# Ranking minibinder variants against the Enterococcus arginine repressor

A methionine on a helix of the Enterococcus arginine repressor stands out at this site, surrounded by aromatic and leucine side chains from a 67-residue helical minibinder. All structures and binding effects here are computed rather than measured.

Target: MKKEQRHQLIVDILTNHVIRTQEELLQYLKEHGVTATQATISRDLNDLKVIKATMENGEKQLKLFTVDEMKTQEDNLHLHQLVEEMVTKVDRVQFMTIIHTQPDSAQMVSALVDDMDIPEKVASLAGFDTVVIISRSEAEAQKIEAMFKEYMV

Starting binder: SHHVRDLYVIVFRLSRFFVRHGVDRDDALRVLEEIVEEYAPEITPAEVERFKRLAASLLDRFIARKQ

Predicted starting complex, target first:
């Protein structure tokens, strides 16, 4: 079987079944008529970016990670985590919300804020450690300020 | 650039996800670096290097916060 066909079968198995070990994967492949060495499958898993992850129920499983998969999980980014990890202070000047960040983090914070599609935000501008979020009114800026401050506690 | 913005989002999300799920730091970094390399035709070599350093820094920061 060609490498590409074997890779597609591995992806199909991992998508449709909970596979915990490389040995389990080899058994599923054998049941589909594919015989390969542990070394061959280990290289395939590295090529496919498959890792062993601990899920919420405490069990480990082989999990496929791709750029496309991460783009389809848009609700995984939570403002609480961004603020906890990266934001050091929140201020407001009229219609501008001022987000102070960890050093060299403003561009990342601005990108994450833009990804959230916040309706009160017209635009954001990032420096080295400061993001300015511009709103059309003071009332809209106050909503953004409150949103960030909620997670500063 | 849309590609640079996308990489910031991806690197942050995956770094946090890998640490939350107990993925070995070096395995996580290898995957993150490979993903950044998929963008190499679309961004500058300096940006590639910057995102690889960012991935390492985020993994280390998130690991430290769990301990």
């Amino acid at each position: 079987m060609k490498k590409e066909q074997r890779h597609q079968l591995i992806v199909d198995i991992l998508t449709n079944h909970v596979i915990r070990t490389q040995e389990e994967l080899l058994q599923y492949l054998k049941e589909h008529g594919v015989t390969a060495t542990q070394a061959t499958i280990s290289r395939d898993l590295n090529d496919l970016k498959v890792i062993k992850a601990t899920m919420e129920n405490g069990e480990k499983q082989l999990k496929l990670f791709t750029v496309d998969e991460m783009k389809t999980q848009e609700d995984n980014l939570h403002l609480h985590q961004l603020v906890e990890e990266m934001v050091t202070k929140v201020d407001r000047v009229q219609f501008m919300t001022i987000i102070h960040t960890q050093p060299d983090s403003a561009q990342m914070v601005s990108a994450l804020v833009d990804d959230m599609d916040i309706p009160e935000k017209v635009a954001s501008l990032a420096g080295f450690d400061t993001v300015v979020i511009i709103s059309r009114s003071e009332a809209e800026a106050q909503k953004i300020e409150a949103m960030f401050k909620e997670y500063m506690v | 650039s849309h590609h640079v913005r996308d990489l910031y989002v991806i690197v942050f999300r995956l770094s946090r996800f890998f640490v939350r799920h107990g993925v070995d730091r070096d395995d996580a970094l290898r995957v993150l670096e490979e993903i950044v390399e998929e963008y190499a035709p679309e961004i500058t070599p300096a940006e590639v290097e910057r995102f690889k350093r960012l991935a390492a820094s985020l993994l280390d920061r998130f690991i430290a916060r769990k301990q």

That methionine is the target's Met108. Binder helices 1 and 3 cover it and reach acidic residues nearby, while the end of helix 1 and the following loop meet the target's Ile51, Thr54 and Phe65. Each substitution is made in the best design so far, initially the starting binder, and compared with it.

## Design 1: R13H

Arg13, in binder helix 1, forms a salt bridge with the target's Asp115. R13H leaves the predicted hold on the target looser and is dropped. The variant cannot be placed reliably, but a shorter, mostly neutral histidine may fit this spot poorly.

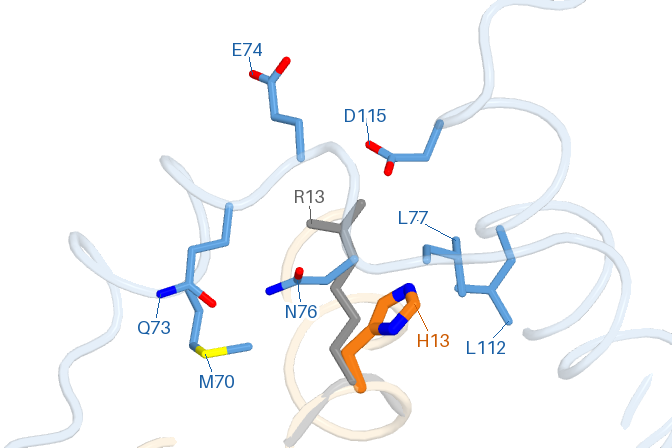
R13H laid onto the earlier pose, with the old side chain gray, the new one orange and target residues, including Leu112 and Asp115, blue. Dashes in these pictures mark polar contacts in a single prediction; the text counts only contacts that most of the models share.

## Design 2: H21Y

His21 ends binder helix 1 and shares a backbone hydrogen bond with the target's Thr54. H21Y seems to leave predicted affinity intact. Tyrosine keeps that bond, which needs no particular side chain, and meets the target's Met55 and Lys63 without clear benefit. His21 stays.

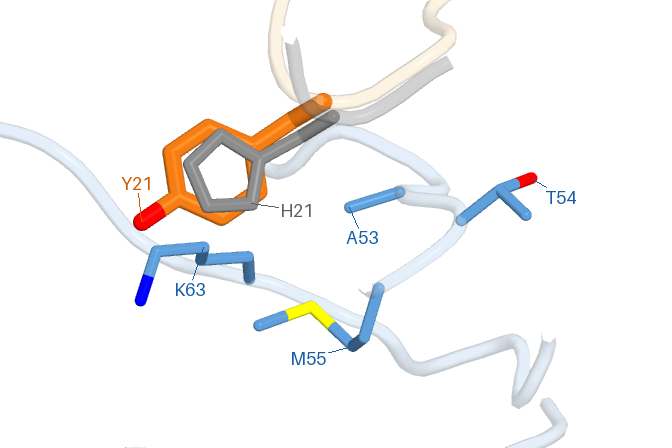
H21Y beside the target's Thr54, Met55 and Lys63.

## Design 3: I10S

Ile10, in binder helix 1, only grazes the target's Lys71. Introduced into this binder, I10S is a neutral change for predicted binding. Serine grazes the same lysine, suggesting that the position contributes little in this pose. Ile10 stays.

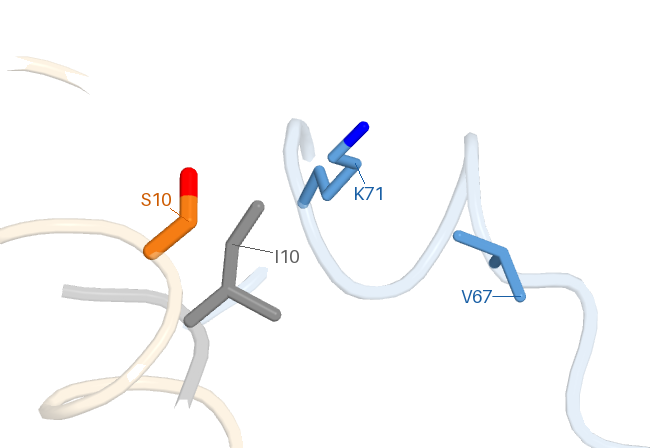
I10S near the target's Val67 and Lys71.

## Design 4: F12E

Phe12, in binder helix 1, nestles among the target's Leu77, Met86, Met108 and Leu112. F12E loosens the modelled hold and is dropped. No dependable pose emerges, but burying a charge among these nonpolar side chains is probably costly.

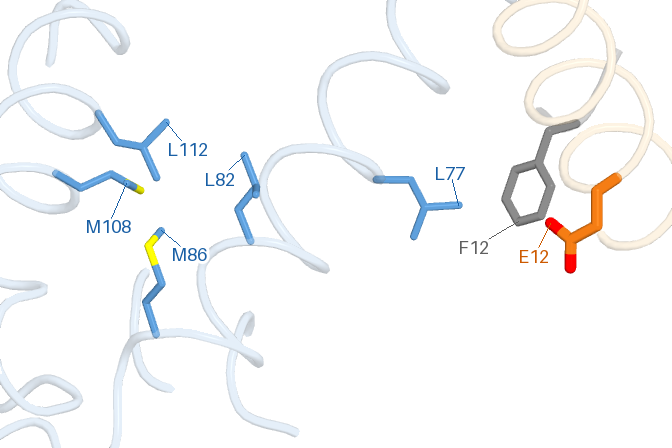
F12E among the target's Leu77, Met86, Met108 and Leu112.

## Design 5: E38W

Glu38, in binder helix 2, pairs with the target's Lys49. E38W seems to diminish computed affinity, so Glu38 stays. The new geometry is uncertain, though a bulky, uncharged tryptophan cannot replace the salt bridge, which may explain the loss.

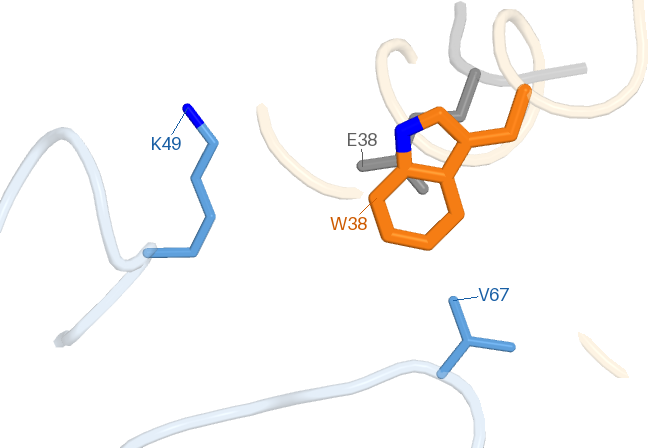
E38W beside the target's Lys49 and Val67.

## Design 6: F17G

Phe17, in binder helix 1, rests against the target's Phe65. F17G is a predicted improvement for binding and is carried forward.

Glycine hardly reaches Phe65, but the binder's His21 now lies against the target's Lys63 and Phe65, and the binder's Gly22 gains a backbone hydrogen bond to Thr54. Glycine usually destabilizes a helix, yet removing the ring may let this end of the binder settle closer.

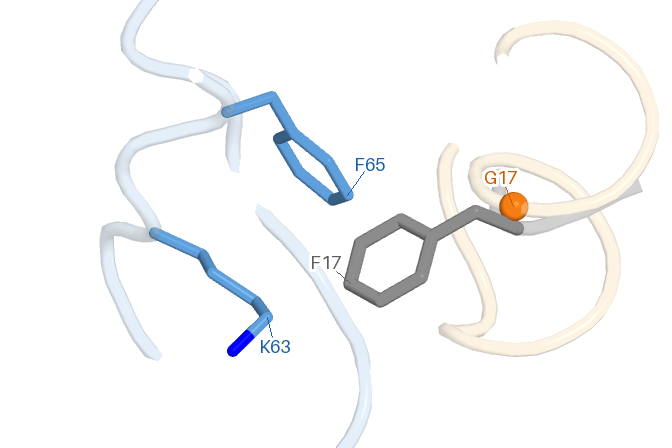
F17G near the target's Lys63 and Phe65.

## Design 7: R61M

In the best design so far, Arg61 of binder helix 3 contacts the target's Met86. R61M leaves the expected hold looser and is dropped. With no trustworthy pose, one can only guess that the positive charge helps near the target's Glu85.

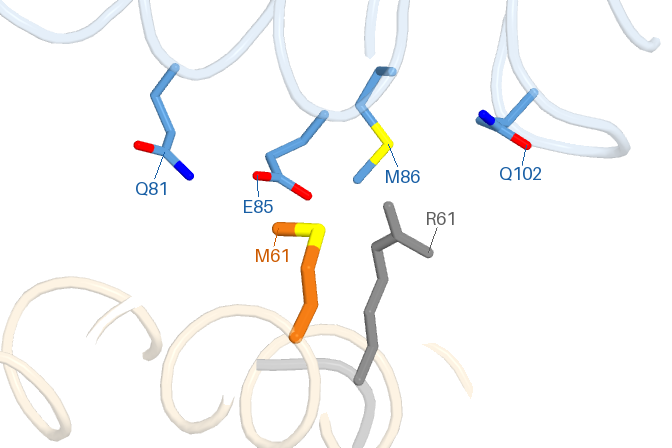
R61M near the target's Glu85, Met86 and Gln102.

## Design 8: R61Y

R61Y puts an aromatic ring in place of the same arginine beside the target's Met86. It seems to diminish predicted affinity greatly, so Arg61 stays. Placement is again uncertain. Both replacements remove the charge, and the rigid ring may also be harder to accommodate.

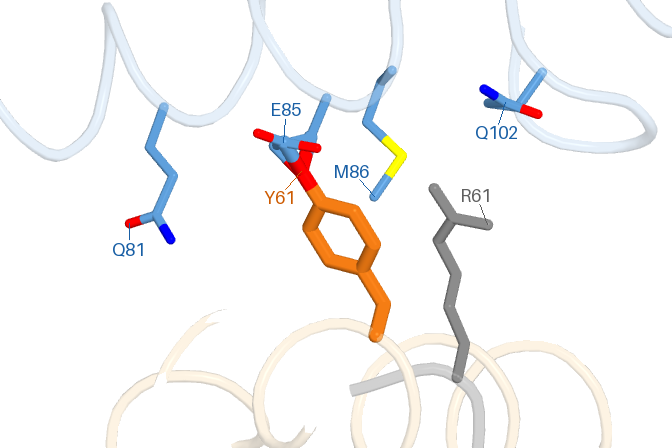
R61Y near the target's Gln81, Glu85 and Met86.

## Design 9: G22Q

Gly22, in the binder loop after helix 1, hydrogen bonds through its backbone to the target's Thr54. G22Q is a setback for modelled binding and is dropped. Glutamine only brushes Thr54, and the binder's His21 loses the target's Lys63. The turn may need a backbone shape that glycine adopts most easily.

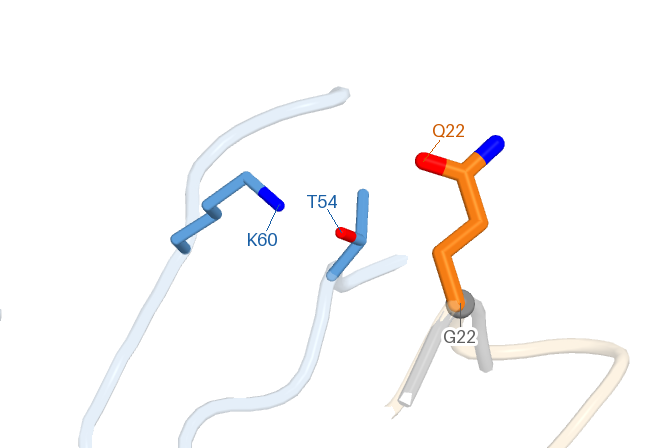
G22Q beside the target's Thr54 and Lys60.

## Design 10: V23I

Val23, in the same binder loop, fits against the target's Ile51, Ala53 and Phe65. V23I loosens the predicted hold, so Val23 stays. Isoleucine keeps Ile51 and Ala53 but loses Phe65, and the binder's His21 parts from Lys63 and Phe65. The extra carbon may wedge the loop outward.

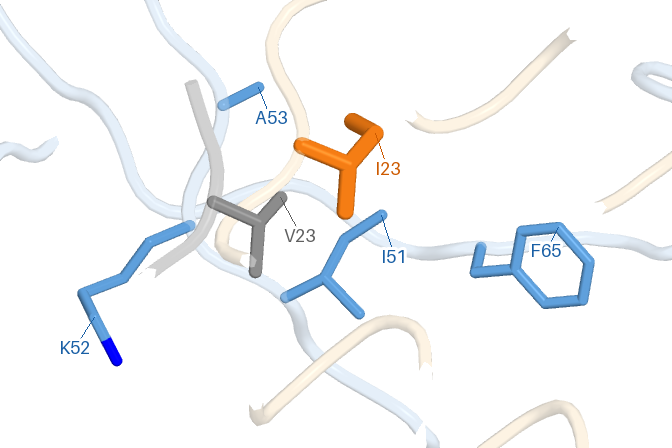
V23I with the target's Ile51, Ala53 and Phe65.

## Design 11: R16V

Arg16, in binder helix 1, touches the target's Gln81 and forms salt bridges with Glu84 and Glu85. R16V seems to enhance computed affinity and joins F17G in the best design so far.

Valine sits against the target's Leu77, His78 and Gln81. The binder's Phe12 also gains His78, and its Arg13 pairs with the target's Asp75, although its Tyr8 loses a hydrogen bond to Gln107. Compact nonpolar packing is apparently worth more here than the old salt bridges.

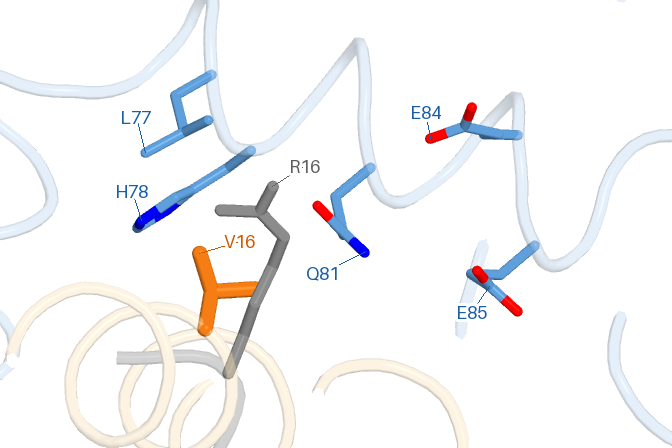
R16V with the target's Leu77, His78, Gln81, Glu84 and Glu85.

## Design 12: R13L

The binder's Arg13 now lies along the target's Lys71, His78 and Leu112, hydrogen bonds to His78, and pairs with Asp75 and Asp115. R13L is a neutral change for predicted binding, and Arg13 stays.

Leucine keeps that packing without the polar bonds, so aliphatic contact may matter as much as charge. Histidine might supply neither well, though it was tried in an earlier background.

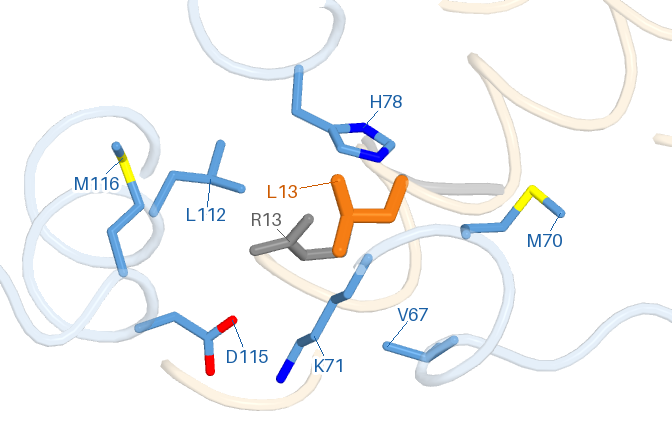
R13L with the target's Lys71, His78, Leu112 and Asp115.

## Design 13: R65I

Arg65, in binder helix 3, forms salt bridges with the target's Glu84 and Glu85. R65I leaves the modelled hold looser and is dropped. Isoleucine still touches Glu85 but offers this acidic patch no countercharge, which is the likely cost.

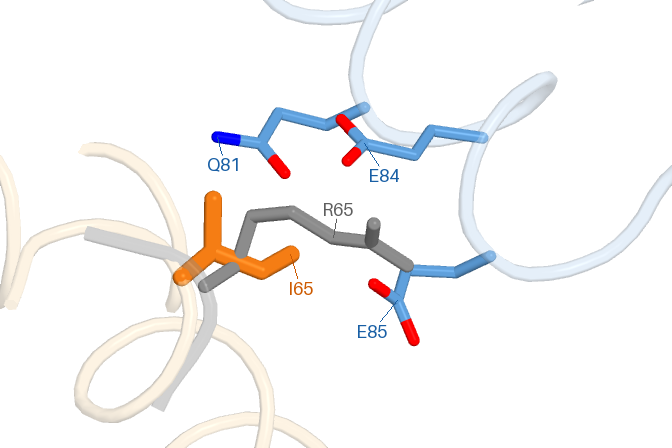
R65I beside the target's Glu84 and Glu85.

## Design 14: Y8L

Tyr8, in binder helix 1, lies across the target's Gln107 and Met108. Y8L seems to diminish predicted affinity sharply, so Tyr8 stays. The new contacts cannot be assigned with confidence, but branched leucine may cover this surface less well than a flat ring.

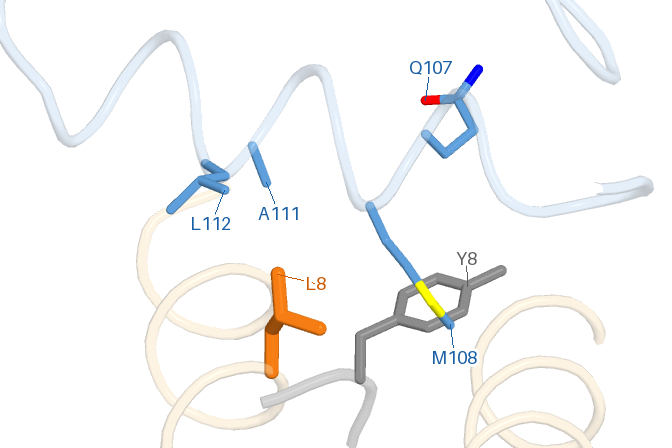
Y8L near the target's Gln107, Met108 and Ala111.

## Design 15: F12Y

The binder's Phe12 now sits among the target's His78, Gln81, Leu82, Met108 and Leu112. F12Y is a large setback for computed binding and is dropped.

Tyrosine hydrogen bonds to the backbone of Leu82 but loses His78 and Gln81, and neighboring binder residues lose packing too. Together with F12E, this suggests a pocket that tolerates polar groups poorly, even when they find a partner.

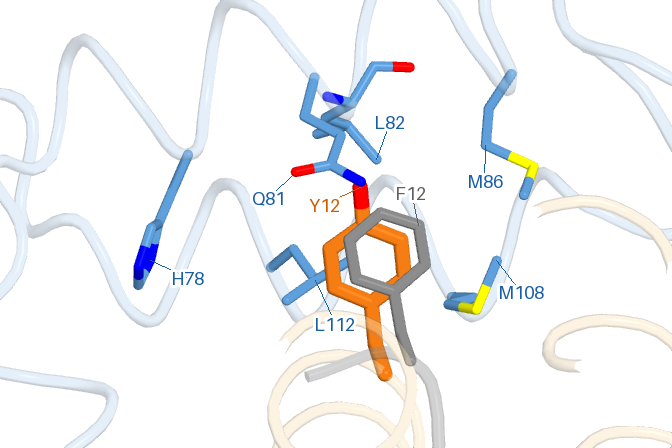
F12Y among the target's His78, Leu82, Met108 and Leu112.

## Design 16: F18Y

Phe18, in binder helix 1, leans on the target's Ile51 and Phe65. F18Y leaves the predicted hold tighter and is carried forward. Tyrosine keeps both partners, and the binder's Leu14 now reaches Phe65. A small packing adjustment may be responsible, as the contacts show no role for the hydroxyl itself.

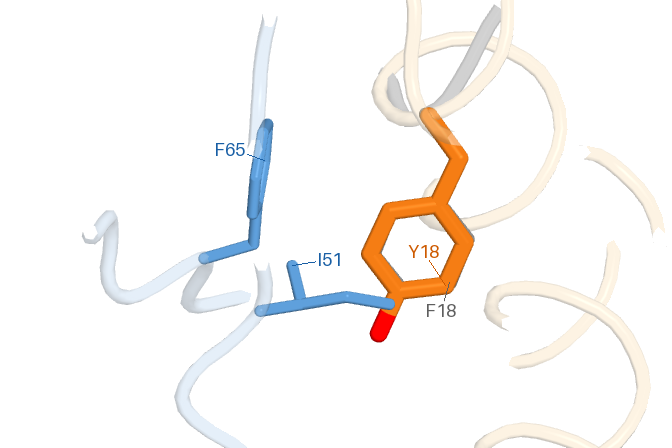
F18Y beside the target's Ile51 and Phe65.

## Design 17: E34S

Glu34, in binder helix 2, forms a salt bridge with the target's Lys49. E34S seems to leave expected affinity intact, and Glu34 stays. Serine hydrogen bonds to the same lysine, which may be enough while the binder's Glu38 still supplies a negative charge.

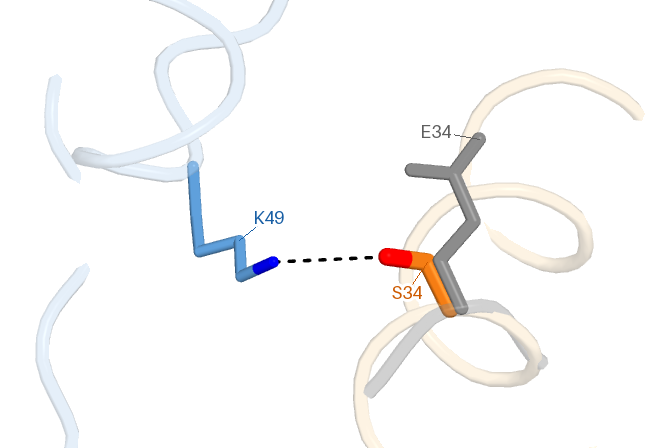
E34S beside the target's Lys49.

## The best design and what this target wants

The best design overall is R16V+F17G+F18Y, which has a confidently modelled interface and is predicted to bind far better than the start.

Final binder: SHHVRDLYVIVFRLSVGYVRHGVDRDDALRVLEEIVEEYAPEITPAEVERFKRLAASLLDRFIARKQ

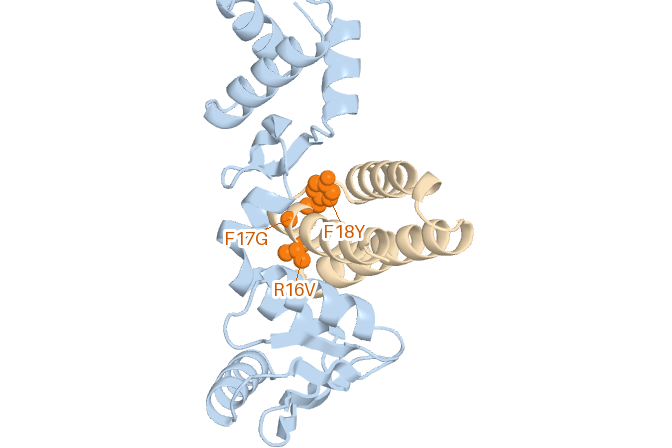
The whole final complex, with the target pale blue, the binder pale orange and side chains that differ from the start as orange spheres.

Around the target's Met108 and Leu112, the predictions favor phenylalanine at binder position 12 and tyrosine at 8. Next to them, they favor a compact nonpolar valine at 16 and accept arginine or leucine at 13.

Near the target's Ile51, Thr54 and Phe65, they favor a close fit, with binder glycines at 17 and 22, tyrosine at 18 and valine at 23. Position 21 bonds through its backbone and accepts histidine or tyrosine.

Among charged residues, they favor binder arginines at 61 and 65, near the target helix carrying Glu84 and Glu85, although Arg61 has no clear contact in the final model. They also favor glutamate at 38, facing the target's Lys49, while positions 10 and 34 tolerate serine.

On these predictions, the things to avoid in the binder are polar groups at 12, leucine at 8, histidine at 13, extra bulk at 22 or 23, and hydrophobic replacements for the charges at 38, 61 and 65.